# Fitting a minibinder to a MerR-type helix-turn-helix protein

Let's begin with a phenylalanine. It sat on a helix of our target, an HTH merR-type domain-containing protein, with arginines and glutamines for neighbours, and facing it was a helical minibinder of 85 residues.

The target sequence: MLIGELAERAGVSTRTLRFYEQQGLITARRAPNGYRQYDESDLRLVAQIRSLLAAGFTLEETRPFVDCLRSGHATGDACPEPVAVYRRKLAEIDAEIRTLVRRRADVAAQLARACPGCTVPQEATNDHGDQRDLRRAGAERPGPGPGRLLGRLVPAVQDDRADP

The starting binder: SENYTPRDRRLIERADSEMKSILAIAFETGSMERALRKLARVIERARRSSPKAFAFVRRFLDRQLRFFKDEPDMYEMLARARALA

Structure prediction before any mutation:
């Protein structure tokens, strides 16, 4: 297929595909007429990249998954390198959660000193006094959702036009 | 990259990863002003941190300007980012 059909089927712009090619994440074959050509495997690569970006991975973090699919595996996380990316991402997220919990506690303490009659709002992602099992507190949260991003490589990417 | 200190290499790798993600998101969302603000932060951090990381950031932006010369919205945003560097 040509770049326009790949873009339409993948739900991305042609400029996105040209950028992915510049970064070596996809590679067009040249037809005898000089046009870029792509196949169904390229659609799978683009879908994998989109799914990971939507889940908060960086563009460079997608490369081990792309390489895994290029090696002929059925899923982009069937290789050891993608698993290592997942582990590092989880560790990063856990560290961010701990930092945010600490910041909230600091602000709550300042509020209590400045306004003894004020109540501190309960945080929705963590039950009171249980810091050992984040899954207990936030497991029902609307987080990454039912897409099962960790267990299955599905392009469940929503269109992210959102500004903060 | 061969003559880079370990610190310069880490700063370059961080800037490279961040700029690639900023552009990938900008292509999907069309949010050029947000992309410019994020690029400005990467540029300023590199400027403060390492002459070699800052030179890398400038070369990255110059490459993107050439690559997207026929994409007016991307080119304008990248040109504004390059002017900050």
């Amino acid at each position: 297929m040509l770049i326009g059909e790949l873009a339409e089927r993948a739900g991305v712009s042609t400029r996105t595909l040209r950028f992915y090619e510049q970064q070596g994440l996809i590679t067009a074959r040249r037809a005898p007429n000089g046009y870029r050509q792509y196949d169904e495997s390229d659609l799978r690569l683009v879908a994998q990249i989109r799914s990971l970006l939507a889940a908060g991975f960086t563009l460079e973090e997608t490369r081990p998954f792309v390489d895994c699919l290029r090696s002929g595996h059925a899923t982009g996380d069937a290789c050891p390198e993608p698993v290592a990316v997942y582990r590092r991402k989880l560790a990063e997220i856990d560290a961010e959660i701990r930092t945010l919990v600490r910041r909230r506690a600091d602000v709550a303490a300042q509020l209590a000193r400045a306004c003894p009659g004020c109540t501190v709002p309960q945080e929705a992602t963590n039950d009171h006094g249980d810091q050992r099992d984040l899954r207990r507190a936030g497991a029902e949260r609307p987080g990454p959702g039912p897409g099962r991003l960790l267990g299955r490589l599905v392009p469940a990417v929503q269109d992210d036009r959102a500004d903060p | 990259s061969e003559n880079y200190t370990p610190r310069d290499r880490r700063l370059i790798e961080r800037a490279d990863s961040e700029m690639k993600s900023i552009l990938a998101i900008a292509f999907e969302t069309g949010s050029m002003e947000r992309a410019l603000r994020k690029l400005a932060r990467v540029i300023e951090r590199a400027r403060r941190s390492s002459p070699k990381a800052f030179a890398f950031v400038r070369r990255f932006l110059d490459r993107q300007l050439r690559f997207f010369k026929d994409e007016p919205d991307m080119y304008e945003m990248l040109a504004r980012a390059r002017a900050l560097a």

Every structure and effect you'll meet here came from computation, with nothing measured at the bench. Each variant was made from the best design so far, which I'll call the template, and compared with it. Replacements were always in the binder, and I'll identify target residues as such. Our phenylalanine was target F19.

## 1. E to R at position 28, E to Y at position 71

Replacing E with R at position 28 and E with Y at position 71 gave a large predicted loss. In the template, E28 on helix 1 had touched target V12, hydrogen-bonded to target T16 and formed a salt bridge with target R50. E71, in a loop, had rested against target R15 and paired with target R18.

The variant could not be placed reliably on the target. Removing acids that faced arginines, and adding a positive charge near one, plausibly spoiled the charge match, but we can't divide the blame between the replacements.

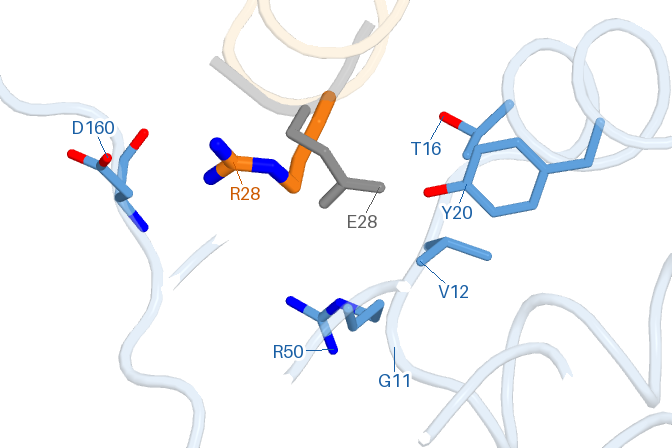
E to R at position 28, laid onto the template's pose, with the old side chain gray, the new one orange and target residues, including V12, T16 and R50, blue. These views use one predicted model apiece and draw its polar contacts as dashes; some don't hold up in repeat predictions, and the text doesn't count them.

## 2. L to Y at position 23

L to Y at position 23 was predicted to diminish binding. This leucine on helix 1 had lain against target F19, and with tyrosine there the model settled on no dependable arrangement. My reading is that a larger, stiffer side chain with a polar tip fitted poorly beside that ring.

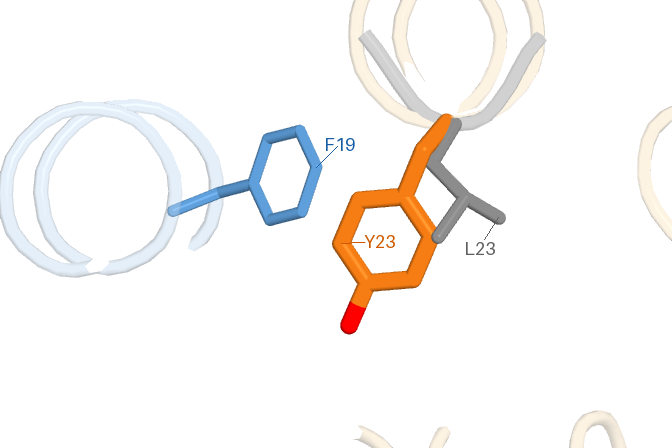
L to Y at position 23, beside target F19.

## 3. K to Y at position 20

With K to Y at position 20, the predicted loss was large. Consider what this helix 1 lysine had been doing: it lay along target Q23, L59 and E60, hydrogen-bonded to the glutamine and made a salt bridge with the glutamate. The variant's placement was too uncertain to read, but tyrosine lacks both the charge and the flexible reach that probably suited this spot.

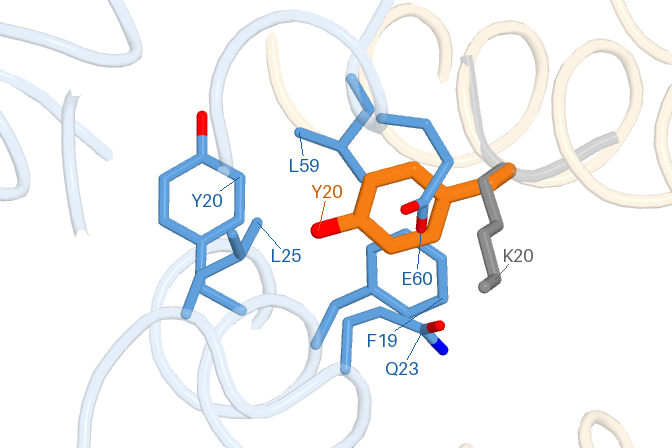
K to Y at position 20, laid onto the template's pose, with target F19, Q23, L59 and E60.

## 4. E to D at position 71

E to D at position 71 brought a large predicted gain, and this variant became the template. The glutamate had leaned on target R15 while pairing with target R18. Aspartate, shorter by a methylene, made its salt bridge with target R15 instead.

Elsewhere, binder F68 came against that same arginine, and binder K38 gained a salt bridge with target D159. The charge was unchanged, so the benefit may have come from how the shorter side chain let the loop and its neighbours settle.

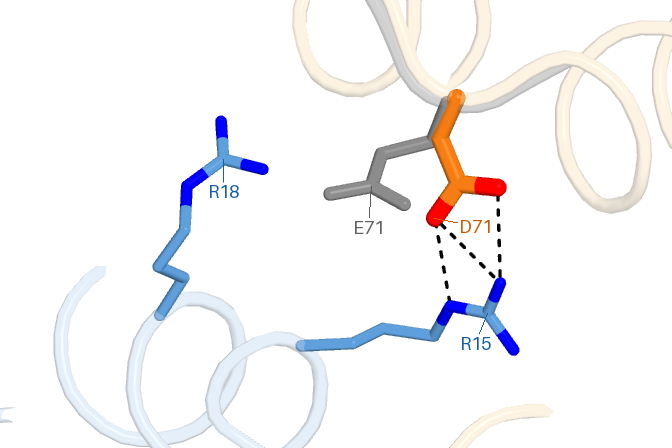
E to D at position 71, with target R15 and R18.

## 5. K to N at position 20, D to W at position 73

Next came K to N at position 20 with D to W at position 73, a pair predicted to diminish binding sharply. Asparagine kept a contact with target F19, which the lysine also made in this template, but let go of target Q23, L59 and E60. On helix 4, position 73 only grazed target R15 before and after.

The salt bridge from binder K38 disappeared too. I suspect the missing lysine at position 20 most, although this variant did not isolate it.

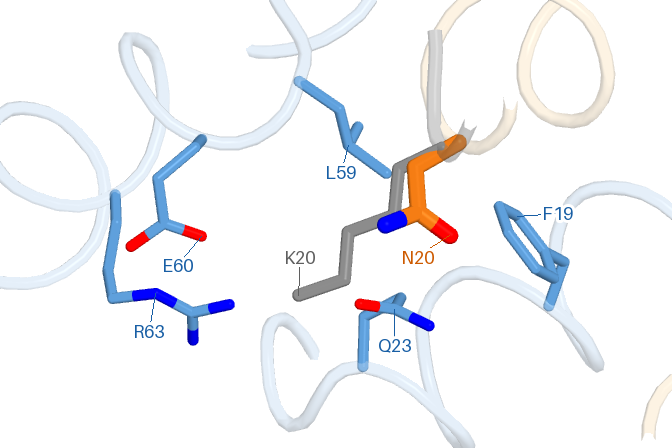
K to N at position 20, with target F19, Q23, L59 and E60.

## 6. E to Y at position 28, F to E at position 68

Combining E to Y at position 28 with F to E at position 68 produced a large predicted loss. E28 had touched target V12 and hydrogen-bonded to target T16, while F68 on helix 3 had nestled against target R15 and F19. No trustworthy complex emerged. A bulky ring in place of the acid could have done harm, as could a charge pressed against the target's phenylalanine.

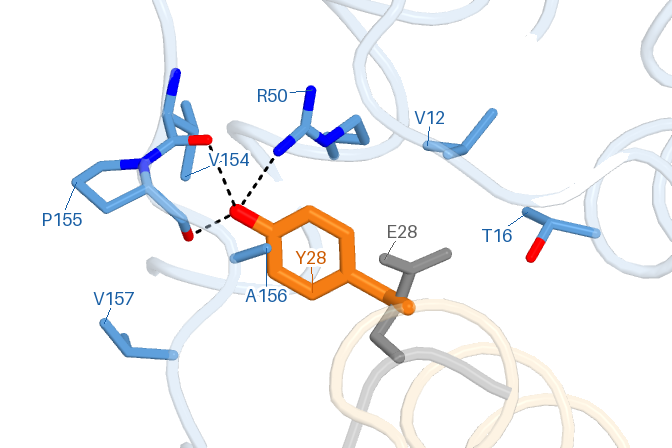
E to Y at position 28, with target residues including V12, T16 and R50.

## 7. F to A at position 68

What about F to A at position 68 alone? It was predicted to diminish binding. Where the ring had met target R15 and F19, alanine made no lasting contact, and neighbouring binder F67 lost its backbone hydrogen bond to target R18. Helix 1 picked up new contacts, but these apparently could not make up for the space left empty.

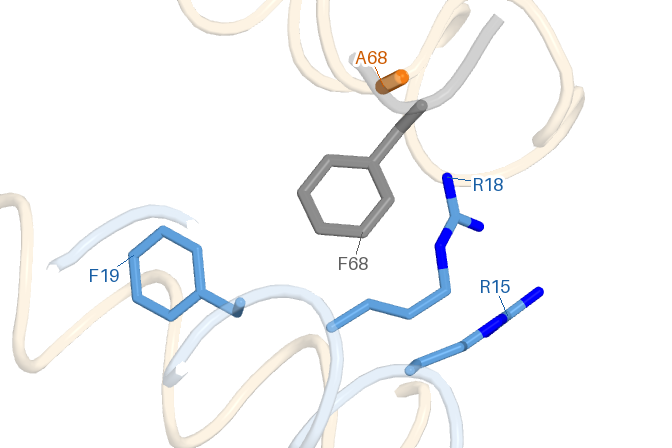
F to A at position 68, with target R15, R18 and F19.

## 8. S to T at position 21

S to T at position 21 was predicted to boost binding, and it was carried forward with D71. Both side chains, on helix 1, touched target T58 and hydrogen-bonded to the backbone of target L59. Threonine keeps the hydroxyl and adds a methyl, which may have tightened the fit or steadied that bond.

Farther away, binder R41 gained a salt bridge with target D160 as binder K38 lost its own with target D159. The contacts alone did not settle the cause.

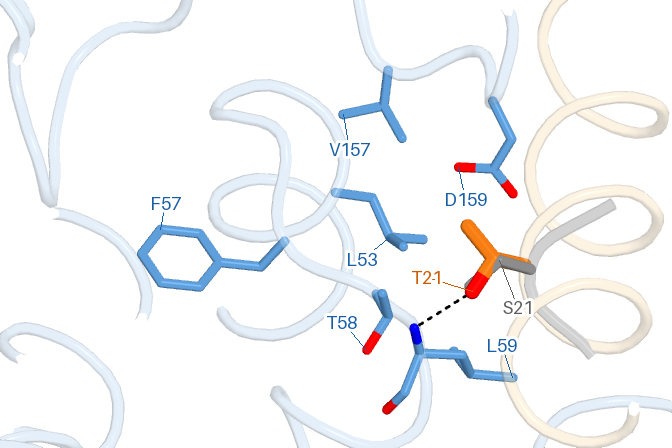
S to T at position 21, with target L53, F57, T58 and L59.

## 9. F to I at position 68

Changing F to I at position 68 led to a predicted loss. The phenylalanine had rested on target F19, whereas isoleucine found no consistent partner, and the backbone bond from binder F67 to target R18 went again. Taken with alanine, this suggested that hydrophobicity was not enough, and that the position needed the reach and flat face of the ring.

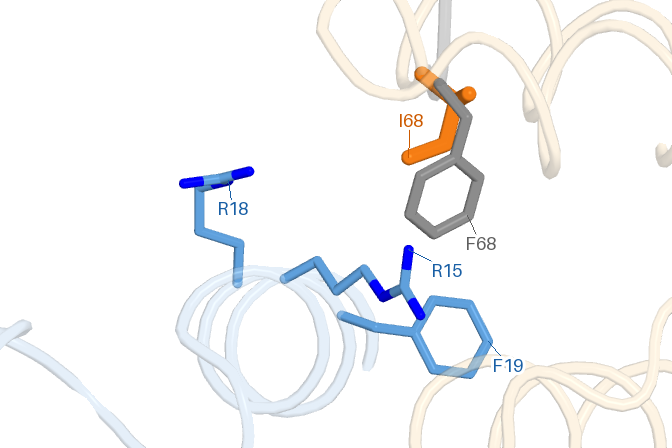
F to I at position 68, with target R15, R18 and F19.

## 10. R to K at position 63

R to K at position 63 left predicted binding about the same, so the template stayed. On helix 3, arginine had only brushed target Q22, and lysine lay against it more fully. The binder also shifted, and its R41 lost the salt bridge to target D160. Those changes may have cancelled, or simply mattered little.

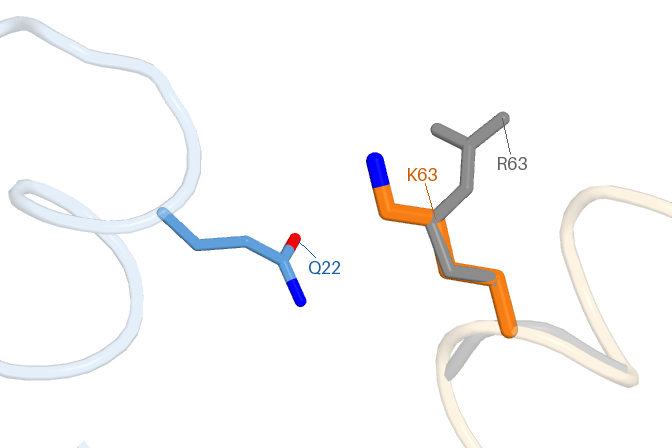
R to K at position 63, beside target Q22.

## 11. F to W at position 67

For F to W at position 67, the result was a predicted loss. Tryptophan preserved this helix 3 position's contacts with target R18 and Q22, and even added a hydrogen bond to the arginine's backbone. However, binder M74 came away from target R15, and binder R41 lost its salt bridge. Perhaps the larger ring disturbed its surroundings. Notice that an extra hydrogen bond did not guarantee a better design.

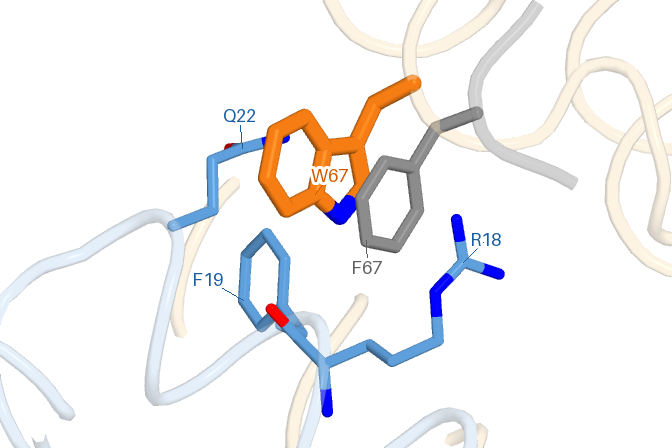
F to W at position 67, with target R18, F19 and Q22.

## 12. M to E at position 32

M to E at position 32 made no appreciable difference to predicted binding and was not kept. You might expect an acid near target R15 to help. But from this spot on helix 2, methionine and glutamate alike only skimmed the arginine, and no salt bridge formed.

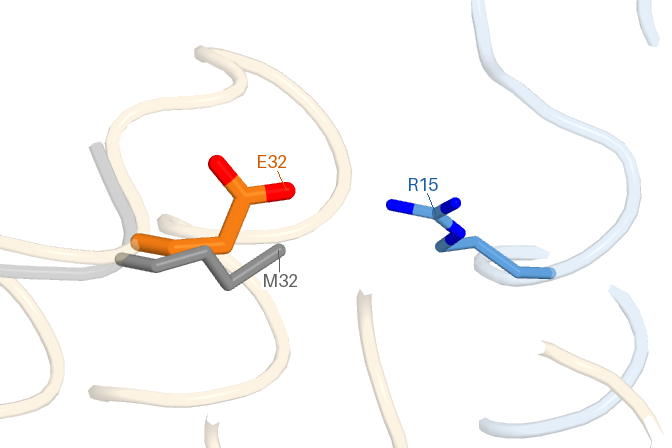
M to E at position 32, near target R15.

## 13. F to L at position 27, E to D at position 28

Together, F to L at position 27 and E to D at position 28 were predicted to be roughly neutral, and the template was retained. Both shorter side chains on helix 1 did their predecessors' jobs: leucine lay against target R15, T16 and F19, and aspartate paired with target R50. Nearby, binder F67 gained contact with target F19 while losing its backbone bond to target R18. Preserving each position's chemistry probably explained the tolerance.

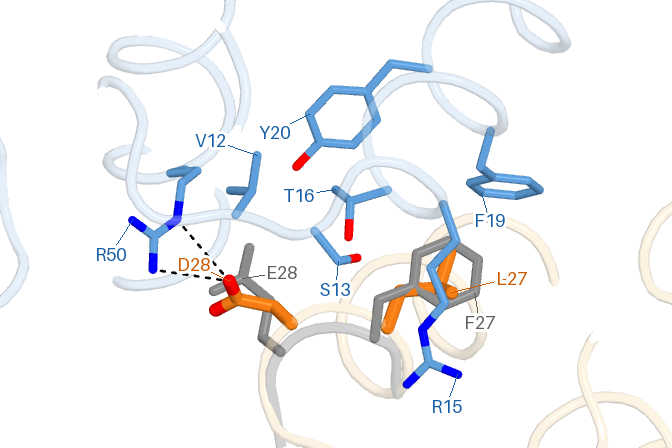
F to L at position 27 and E to D at position 28, with target R15, T16, F19 and R50.

## 14. F to L at position 27, D to W at position 71

Pairing F to L at position 27 with D to W at position 71 gave a predicted gain, and both entered the template. Leucine again kept the phenylalanine's partners. In the loop, tryptophan gave up the salt bridge to target R15 and lay against both target R15 and R18, while binder D73 took over the charge pairing with target R15.

A broad aromatic ring suits arginine's flat, positively charged end, so the binder may have gained packing without sacrificing charge complementarity. It's tempting to credit tryptophan, but it was never tried here without the leucine.

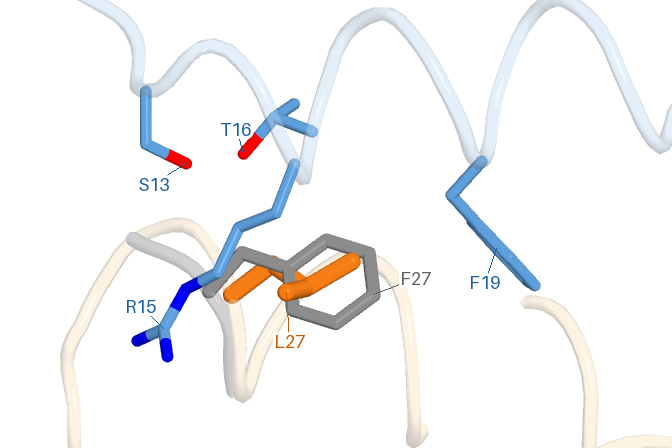
F to L at position 27, with target S13, R15, T16 and F19.

## 15. A to Y at position 24

A to Y at position 24 was predicted to diminish binding. The small helix 1 alanine had tucked against target L59, whereas tyrosine reached to target T16, Y20 and L53. The binder moved, separating its T21 from target T58 and its L27 from target T16. Binder E28 traded its salt bridge with target R50 for a hydrogen bond to target T16. The ring seemed to make room for itself at its neighbours' expense.

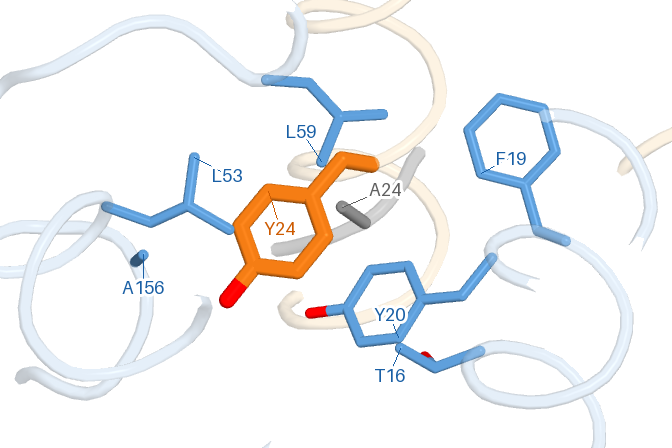
A to Y at position 24, with target T16, Y20, L53 and L59.

## 16. K to Y at position 20

K to Y at position 20, now on the updated template, again caused a large predicted loss. This time we could see the contacts. Tyrosine touched target F19 and Q23, but the hydrogen bond to that glutamine, the contact with target L59 and the salt bridge to target E60 were gone. The binder shifted, and its Q64 lost a hydrogen bond to target Q22. This supported the idea that lysine's length and charge both mattered.

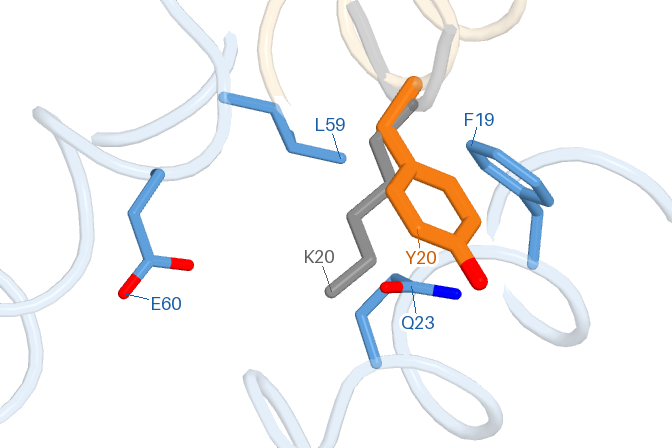
K to Y at position 20, with target F19, Q23, L59 and E60.

## 17. K to R at position 38

After K to R at position 38, predicted binding was essentially unchanged, and the lysine stayed. From helix 2 it had scarcely reached target D159, and arginine made no stable contact. This position appeared too peripheral for a like-charged replacement to matter.

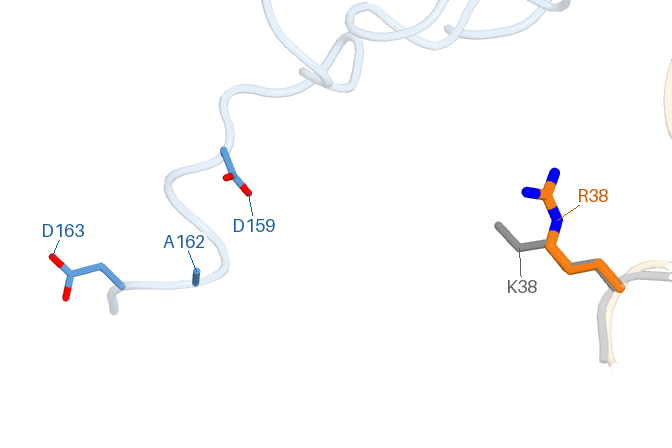
K to R at position 38, with target D159, A162 and D163.

## What the target favored

The best design overall was variant 14: SENYTPRDRRLIERADSEMKTILAIALETGSMERALRKLARVIERARRSSPKAFAFVRRFLDRQLRFFKDWPDMYEMLARARALA

It differed from the start by S to T at position 21, F to L at position 27 and E to W at position 71, the last by way of aspartate. Together these gave a large predicted gain and a confidently modelled interface.

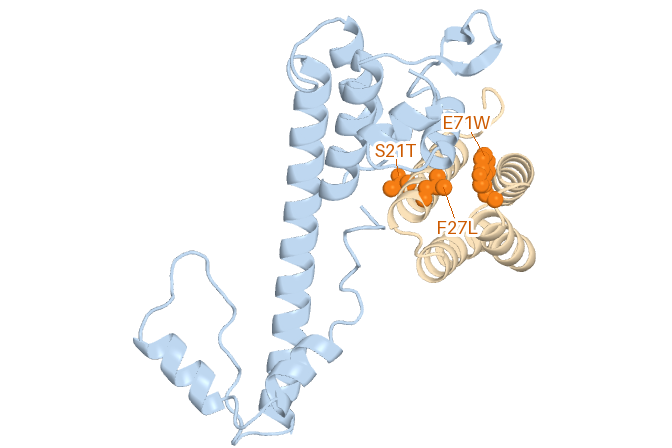
The whole final complex, with the target pale blue, the binder pale orange and the side chains that differ from the start as orange spheres.

So what should you take away? The predictions favored a hydrophobic cluster around target F19, built from binder L23, L27, F67 and F68. Shape counted: position 27 accepted leucine or phenylalanine, but tyrosine at 23, tryptophan at 67, and alanine or isoleucine at 68 all brought predicted losses.

Around that cluster, they favored lysine at 20 for target Q23 and E60, threonine at 21 for the backbone of target L59, a small residue at 24, and an acid at 28 facing target R50. For target R15 and R18, the best modelled arrangement was tryptophan at 71 with aspartate at 73, in a binder that also carried L27.

Replacements at the margins, at 32, 38 and 63, changed little. By these predictions, the things to avoid were giving up the lysine at 20, removing the ring at 68, and forcing extra bulk into positions that already fitted.